The target is a phenylacetic acid degradation protein from Bacillota, or possibly one domain of it. The binding site lies mostly on its β-strands and takes in a few loop residues, presenting a mixture of hydrophobic, polar and charged side chains.

Target sequence: MGEKSMDYTQLAKDCFYKDIFAVETTGVRIEEARPNYSRCSLKIDERHFNVSGNVMGGAIFTLADYAFGVAVNTGDPSSVSLSSTINFIRPTKGPVLYAEAKCIKRGRSITFFDVTVTDDDGNIIATVIANGFRKQ

The starting design is a 92-residue minibinder: SLLDVDGVEVVSAEVVADDPDDLGIQATVTDPDGRQYAIVLWNNDDGRFPVHIQPLSAAVPPSTQQITEEEAESLAERLREVAREQRERARQ

A model of the two together, with the target as the first chain:
């Protein structure tokens, strides 16, 4: 219990639950959040597979992008995505994927975040460098 | 582990912020052994020059490496040149 400090994980859940495409359509969930950090999860089911039986790249990106949005916006003024570059390292069938977003740099206007997507064994599935634009 | 930034070949680059106090350049580079990395070069006010490194050809977590001012200047110039060339090709 974080009674003496802000419960950023609950705050993020309350703030970001209306991202319907990520939360309801795709199924992304917040596991942990604080300023400049998040960890999110996605339980894989038949909605997420491509015709080859692997998780679609778009689902992996949605998980990573949501994790970025939570990390960059928790406890700080609103930021919008500027650009993101994803590299797909390893195909996956799940059953659960995790995205961990960490701040590389918060510049005056531009932020840089690293997002690593792993499976439940810790294998790296994808990596992302995400840039945000902060409104002053 | 340490990346020799003077020895990499730049595959692609994008200048995301190019203010004297707010440098941010991201790139994909290849080392002499053919391993690829996604990198971010930025500056700090304290005279340090960090490079964020994501290995792309191995399942290794990202890391940050400090490089010298001379290495950072040389790397930044090469990254800017590639970014300019990529913009020029896009005009065709």
């Amino acid at each position: 219990m974080g009674e003496k400090s802000m419960d950023y994980t609950q705050l993020a859940k309350d703030c970001f639950y209306k991202d319907i495409f990520a939360v309801e359509t795709t199924g992304v969930r917040i596991e942990e959040a604080r300023p400049n950090y998040s960890r999110c999860s996605l339980k894989i089911d038949e909605r997420h597979f491509n015709v080859s039986g692997n998780v679609m790249g778009g689902a992996i990106f949605t998980l990573a992008d949501y994790a970025f949005g939570v990390a960059v916006n928790t406890g700080d003024p609103s930021s919008v995505s500027l650009s993101s570059t994803i590299n797909f390292i390893r195909p996956t069938k799940g059953p659960v994927l995790y995205a961990e977003a960490k701040c590389i740099k918060r510049g005056r206007s531009i932020t840089f975040f690293d997002v690593t997507v792993t499976d439940d064994d810790g294998n790296i599935i994808a990596t992302v460098i995400a840039n945000g634009f902060r409104k002053q | 582990s340490l990346l020799d930034v003077d020895g990499v070949e730049v595959v692609s680059a994008e200048v995301v912020a190019d203010d004297p106090d707010d440098l941010g350049i991201q790139a994909t580079v290849t080392d002499p052994d053919g391993r690829q990395y996604a990198i971010v070069l930025w500056n700090n006010d304290d005279g340090r020059f960090p490079v964020h490194i994501q290995p792309l050809s191995a399942a290794v977590p990202p890391s940050t490496q400090q490089i010298t001012e001379e290495e950072a200047e040389s790397l930044a110039e090469r990254l800017r040149e590639v970014a300019r060339e990529q913009r020029e090709r896009a005009r065709q």

All structures and binding effects here are computed rather than measured, so they may be mistaken. Each mutant is made from the best design so far and compared with it, and every mutation is in the binder.

Problem. The binder's V60 sits in a loop and only grazes the target's I124. What does V60I do?

Solution. The mutant is predicted to bind about as tightly as before, so the starting design stays. The longer isoleucine still just brushes I124, probably too far out for an extra carbon to matter.

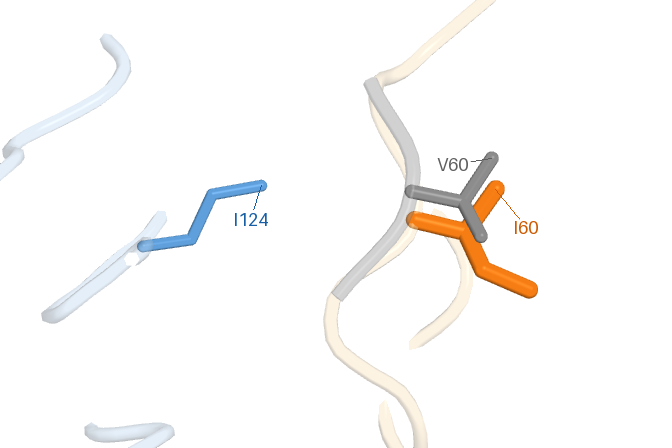
V60I near the target's I124, with the old side chain gray, the new one orange and target residues blue. Each close-up shows one of several predicted models, with close polar atoms joined by dashes; the description keeps to bonds found in a majority of the models.

Problem. W42, on the binder's third strand, rests against the target's I104 and K105. How does W42Y fare?

Solution. Tighter binding is predicted, and this becomes the best design so far. Tyrosine keeps both contacts, while the binder's H52 gains a hydrogen bond to the target's D114. A smaller aromatic ring may still cover I104 and the carbon stem of K105 while letting its neighbours settle.

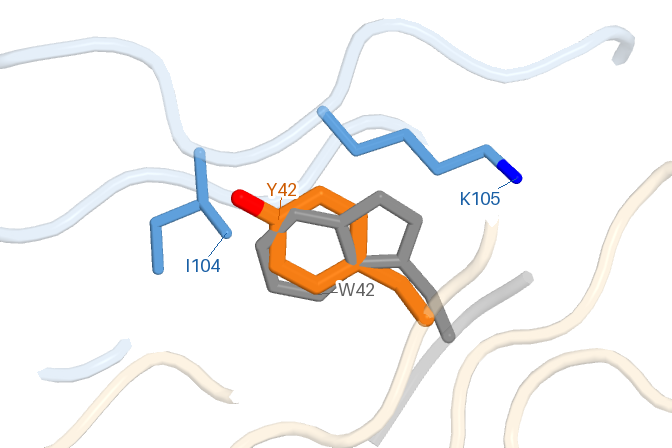
W42Y with the target's I104 and K105.

Problem. The binder's loop residue L56 lies against the target's N87. What follows from L56E?

Solution. This mutant is predicted to bind more weakly and is set aside. Glutamate loses the N87 contact and hardly reaches the target's I89. A charged group probably prefers water to the surface that leucine covered.

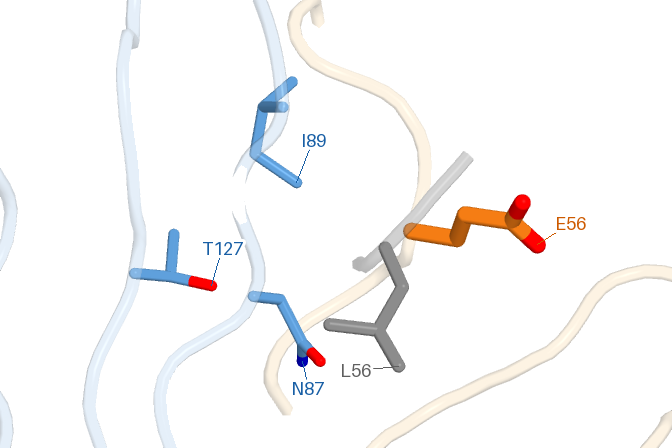
L56E with the target's N87, I89 and T127.

Problem. Q26, on the binder's second strand, touches the target's F112 and hydrogen-bonds to its N131. What happens with Q26W?

Solution. Predicted binding weakens, so glutamine stays. Tryptophan lies against the target's S83, S84, T85 and N131, but the F112 contact and the N131 hydrogen bond are gone, as is the bond from the binder's H52 to the target's D114. The added surface apparently cannot replace a well-placed amide.

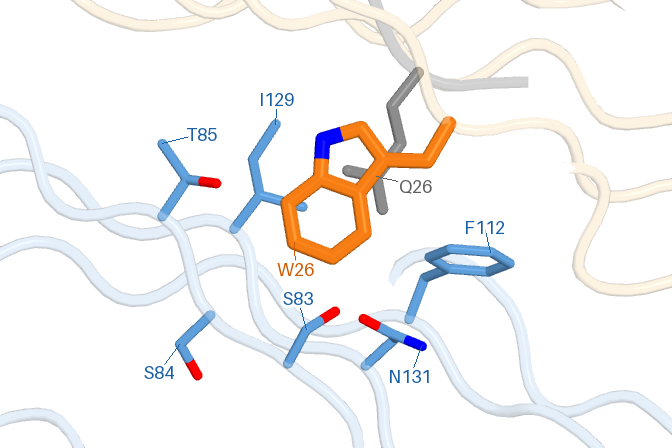
Q26W among the target's S83, S84, T85, F112, I129 and N131.

Problem. The binder's L23, also on the second strand, makes a backbone hydrogen bond to the target's K105. Does L23T change anything?

Solution. Predicted binding is essentially unchanged, and leucine is retained. Threonine has only a glancing contact with K105, while the binder's A17 gains contact with the target's I110. The backbone bond seems dispensable, or else its loss is offset.

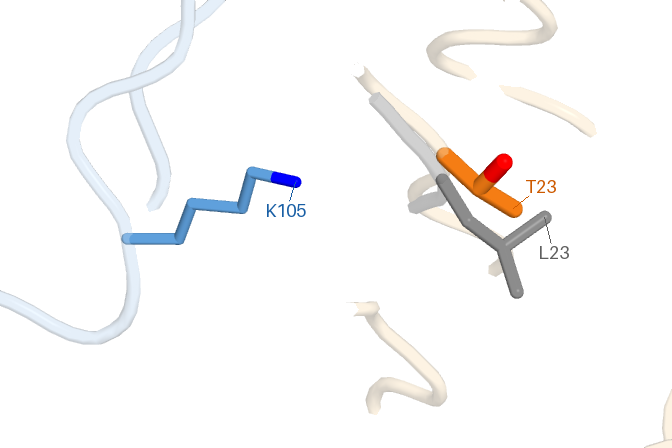
L23T beside the target's K105.

Problem. On the binder's third strand, I39 skims the target's I129, and Y42 rests on its I104 and K105. What do I39V and Y42Q do together?

Solution. The pair is predicted to bind much more weakly and is dropped. No reliable bound arrangement emerges, so there are no new contacts to read. Losing the aromatic ring is a plausible cause, but the two mutations are not separated here.

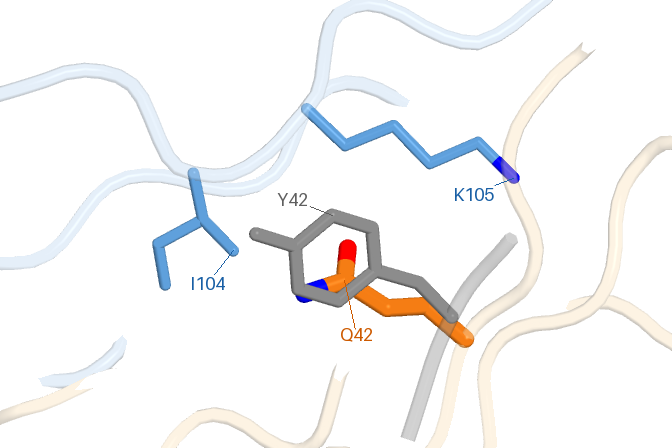
Y42Q with the target's I104 and K105.

Problem. What about Y42K alone, replacing the binder's ring over the target's I104 and K105?

Solution. Far weaker binding is predicted, again without a dependable pose, and tyrosine stays. Lysine would bring a positive charge near K105 and offer no flat face to I104. Taken with tryptophan and tyrosine, this suggests that the position needs an aromatic ring.

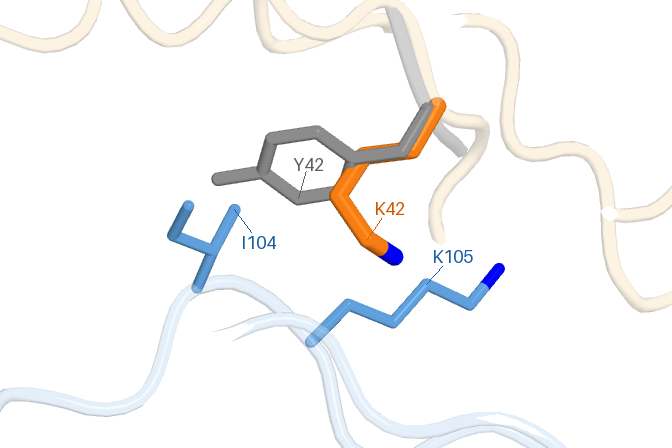
Y42K laid onto the earlier design's pose, with the target's I104 and K105.

Problem. The binder's L23 bonds through its backbone to the target's K105. Its H52, on the fourth strand, contacts the target's I104 and D114 and hydrogen-bonds to the latter. How does L23I with H52Q fare?

Solution. This mutant is predicted to bind far more weakly, and neither mutation is kept. Its placement on the target is uncertain. Since position 23 has already tolerated threonine, suspicion falls on H52Q, though this pair cannot establish that.

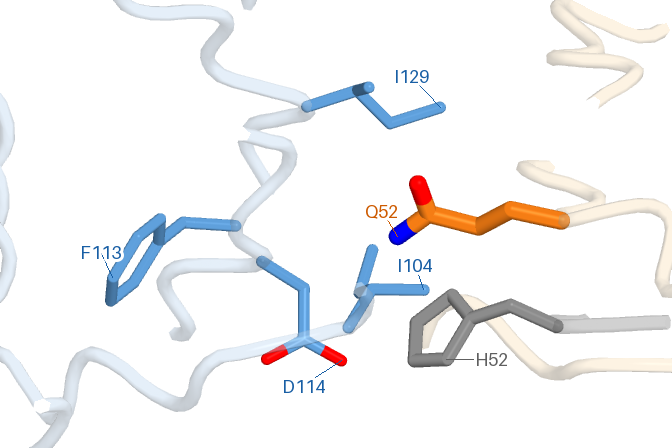
H52Q with the target's I104, F113, D114 and I129.

Problem. D19, on the binder's first strand, forms a salt bridge with the target's R108. What is the effect of D19Q?

Solution. The mutant is predicted to bind about equally well, and aspartate remains. Neutral glutamine gives up the bridge and scarcely meets R108. This charge pair may be worth little because water competes for both partners.

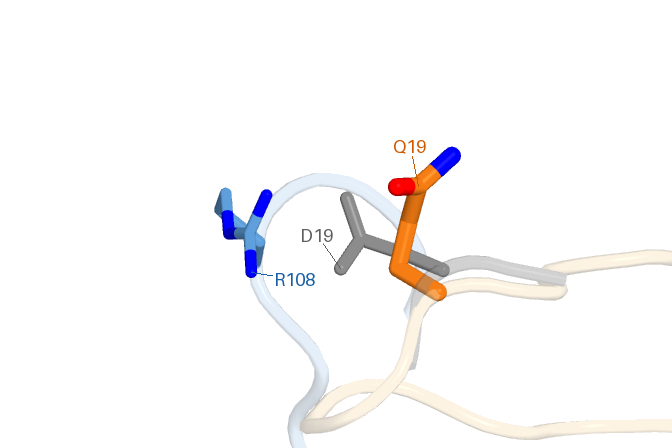
D19Q near the target's R108.

Problem. What does L23I do by itself, where the binder's backbone bonds to the target's K105?

Solution. There is no appreciable change in predicted binding, and the mutation is not adopted. Like threonine, isoleucine loses the bond and merely brushes K105. This points more firmly to H52Q as the trouble in the earlier pair.

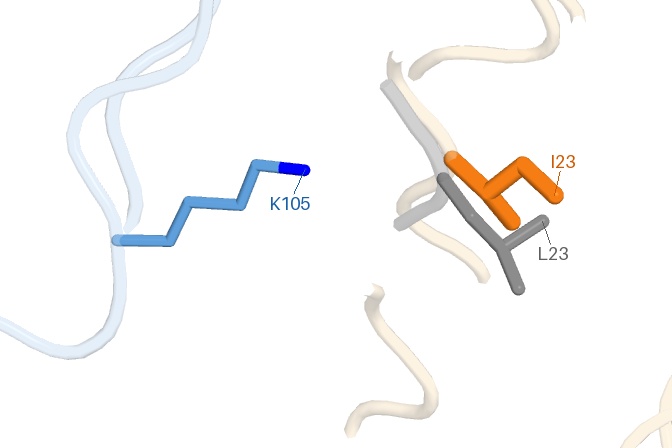
L23I beside the target's K105.

Problem. The binder's loop residue D21 makes only passing contact with the target's K105. What comes of D21Y?

Solution. Predicted binding holds level, so the best design so far stands. Tyrosine grazes the target's K105 and R108, and the backbone bond from the binder's L23 to K105 disappears. The ring probably finds little surface to settle on.

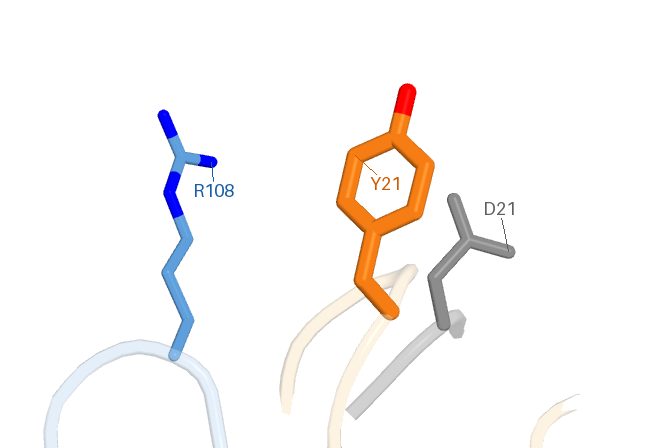
D21Y near the target's R108.

Problem. A59, in a binder loop, lightly touches the target's I124. How does A59G turn out?

Solution. It is predicted to bind more tightly and becomes the best design so far. Glycine makes only a faint contact, now with the target's I89, which does not explain the gain. Its greater backbone freedom might let the loop sit more comfortably.

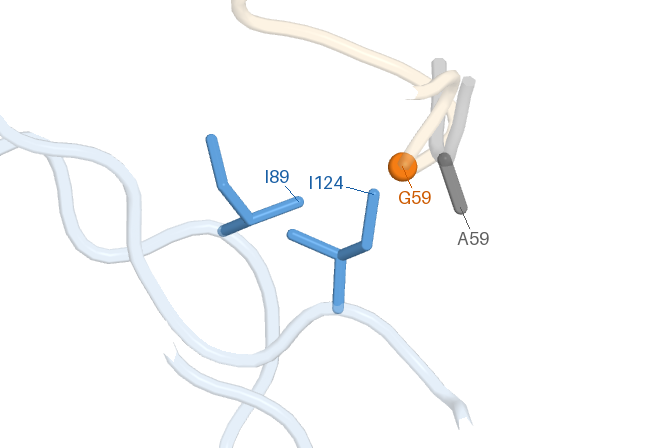
A59G with the target's I89 and I124.

Problem. The binder's Q26 meets the target's F112 and hydrogen-bonds to its N131. What does Q26L do?

Solution. Much weaker binding is predicted, with no trustworthy pose, and glutamine is kept. Leucine is similar in size, but its side chain cannot form hydrogen bonds. Along with tryptophan, it suggests that the amide pairing with N131 matters more than hydrophobic surface.

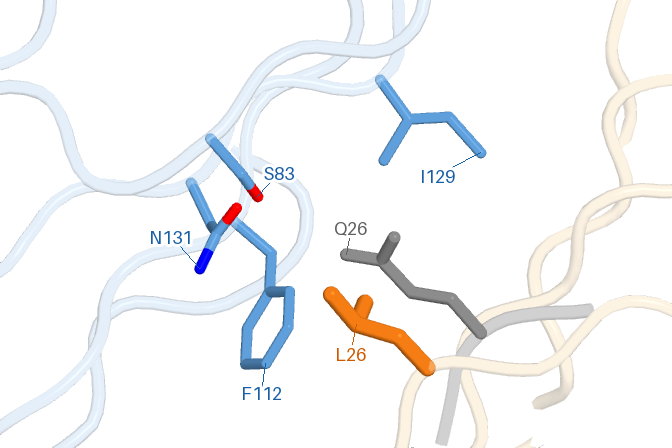
Q26L with the target's S83, F112, I129 and N131.

Problem. D22, on the binder's second strand, forms salt bridges with the target's K105 and R108, lies against G107 and R108, and hydrogen-bonds to the R108 backbone. What happens with D22H?

Solution. The mutant is predicted to bind far more weakly and is discarded. Histidine keeps only the G107 contact, and the binder's L23 loses its backbone bond to K105. A compact negative group probably suits this positive loop, serving several partners at once, which the binder's D19 does not.

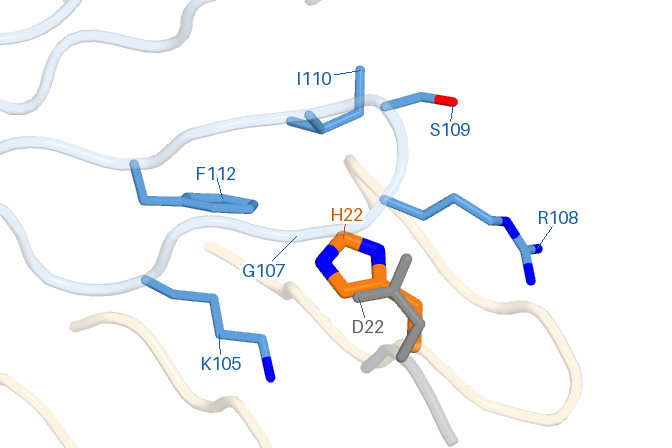
D22H with the target's K105, G107, R108, S109, I110 and F112.

Problem. The binder's V16, on the first strand, rests on the target's I110 and F112, and its L56 lies against the target's N87. What do V16A and L56K do together?

Solution. They are predicted to weaken binding and are not carried forward. Both new residues keep the old partners. The binder's V40 gains contact with the target's I104, while its Q26 loses the target's F112. Thinner hydrophobic cover at 16 or a charge at 56 could be responsible.

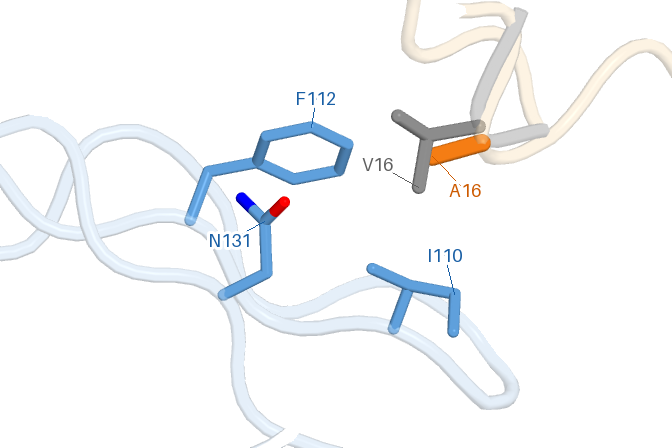
V16A with the target's I110, F112 and N131.

Problem. The binder's H52 lies against the target's I104 and D114 and hydrogen-bonds to D114. What does H52Q do alone?

Solution. Predicted binding is far weaker, so histidine stays. Glutamine preserves the hydrogen bond and the I104 contact but no longer presses against D114, and the binder's D22 stops resting on the target's R108. A hydrogen bond alone seems insufficient, and the ring's shape may matter too.

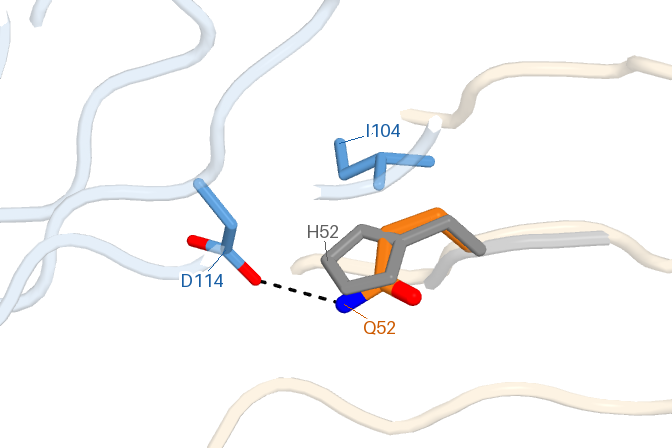
H52Q with the target's I104 and D114.

Problem. The binder's H52 sits on the target's I104 and D114, and its loop residue P62 also touches D114. How does H52K with P62H fare?

Solution. The mutant is predicted to bind much more weakly and is passed over. No convincing complex forms in the model, although lysine could in principle pair with D114. Losing the ring at 52 may be enough, but replacing the rigid proline could also contribute.

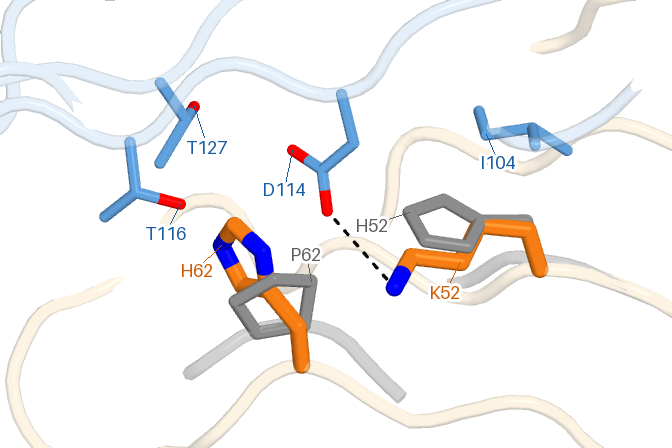
H52K and P62H with the target's I104, D114, T116 and T127.

Problem. What if H52N puts a shorter amide where the binder's histidine meets the target's I104 and D114?

Solution. This too is predicted to bind far more weakly, and H52 remains. Asparagine touches I104 and hydrogen-bonds to D114 without fitting closely against it. The binder's D22 no longer rests on the target's R108, nor its Q26 on the target's F112. Histidine probably supplies both a bond and a snug fit, which neither amide matches.

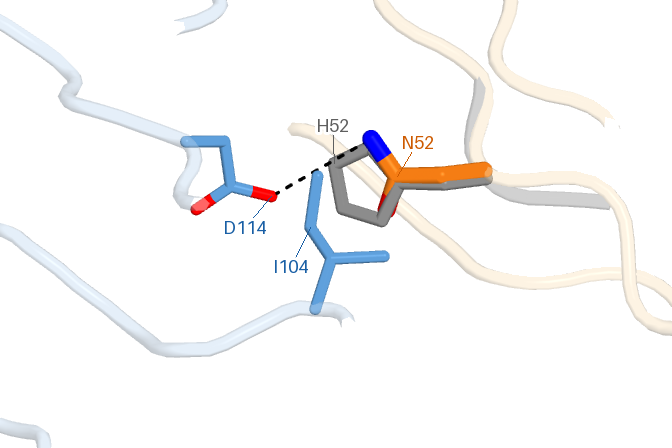
H52N with the target's I104 and D114.

Problem. The binder's V16 rests on the target's I110 and F112, while its P55, on the fourth strand, just skims the target's I89. What follows from V16I with P55N?

Solution. The pair is predicted to bind more tightly, and both mutations are kept. Isoleucine retains I110 and F112, and asparagine has no lasting contact with the target. The binder's Q26 gains the target's I129, and its L56 gains the target's I89. Fuller packing at 16 or a freer backbone at 55 could explain the gain, but neither is tested alone.

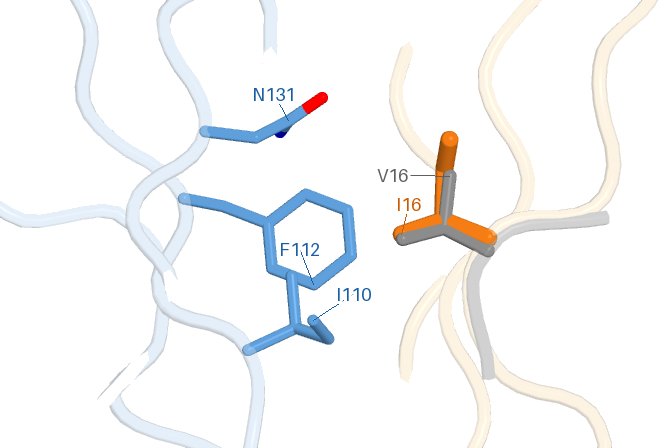
V16I with the target's I110, F112 and N131.

That mutant is the best design overall. It carries V16I, W42Y, P55N and A59G, has a confidently modelled interface, and is predicted to bind far more tightly than the starting design.

Final sequence: SLLDVDGVEVVSAEVIADDPDDLGIQATVTDPDGRQYAIVLYNNDDGRFPVHIQNLSAGVPPSTQQITEEEAESLAERLREVAREQRERARQ

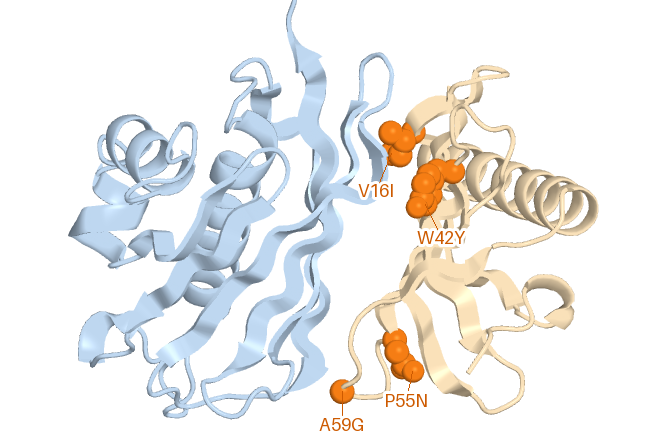
The final complex, with the target pale blue, the binder pale orange and side chains that differ from the start as orange spheres.

The predictions favor a binder that covers this target's hydrophobic strand residues and meets the polar groups among them precisely. Four binder positions stand out: aspartate at 22 for the target's K105 and R108, glutamine at 26 for its N131, an aromatic ring at 42, preferably tyrosine, over its I104 and K105, and histidine at 52 against its I104 and D114.

Around these, the best design places hydrophobic residues at binder position 16 on the target's I110 and F112, at 40 on F112 and I129, and at 56 on N87 and I89. The binder's N43 hydrogen-bonds to the target's K105, its Q54 bonds to D114, T127 and the V128 backbone, and its P62 rests on D114, though none of these is varied alone. Glycine is favored at binder position 59, while 19, 21, 23 and 60 tolerate the substitutions tried.

The predictions argue against removing the negative charge at 22, putting hydrophobic side chains at 26, losing the ring at 42, exchanging histidine for an amide at 52, and introducing a charge at 56.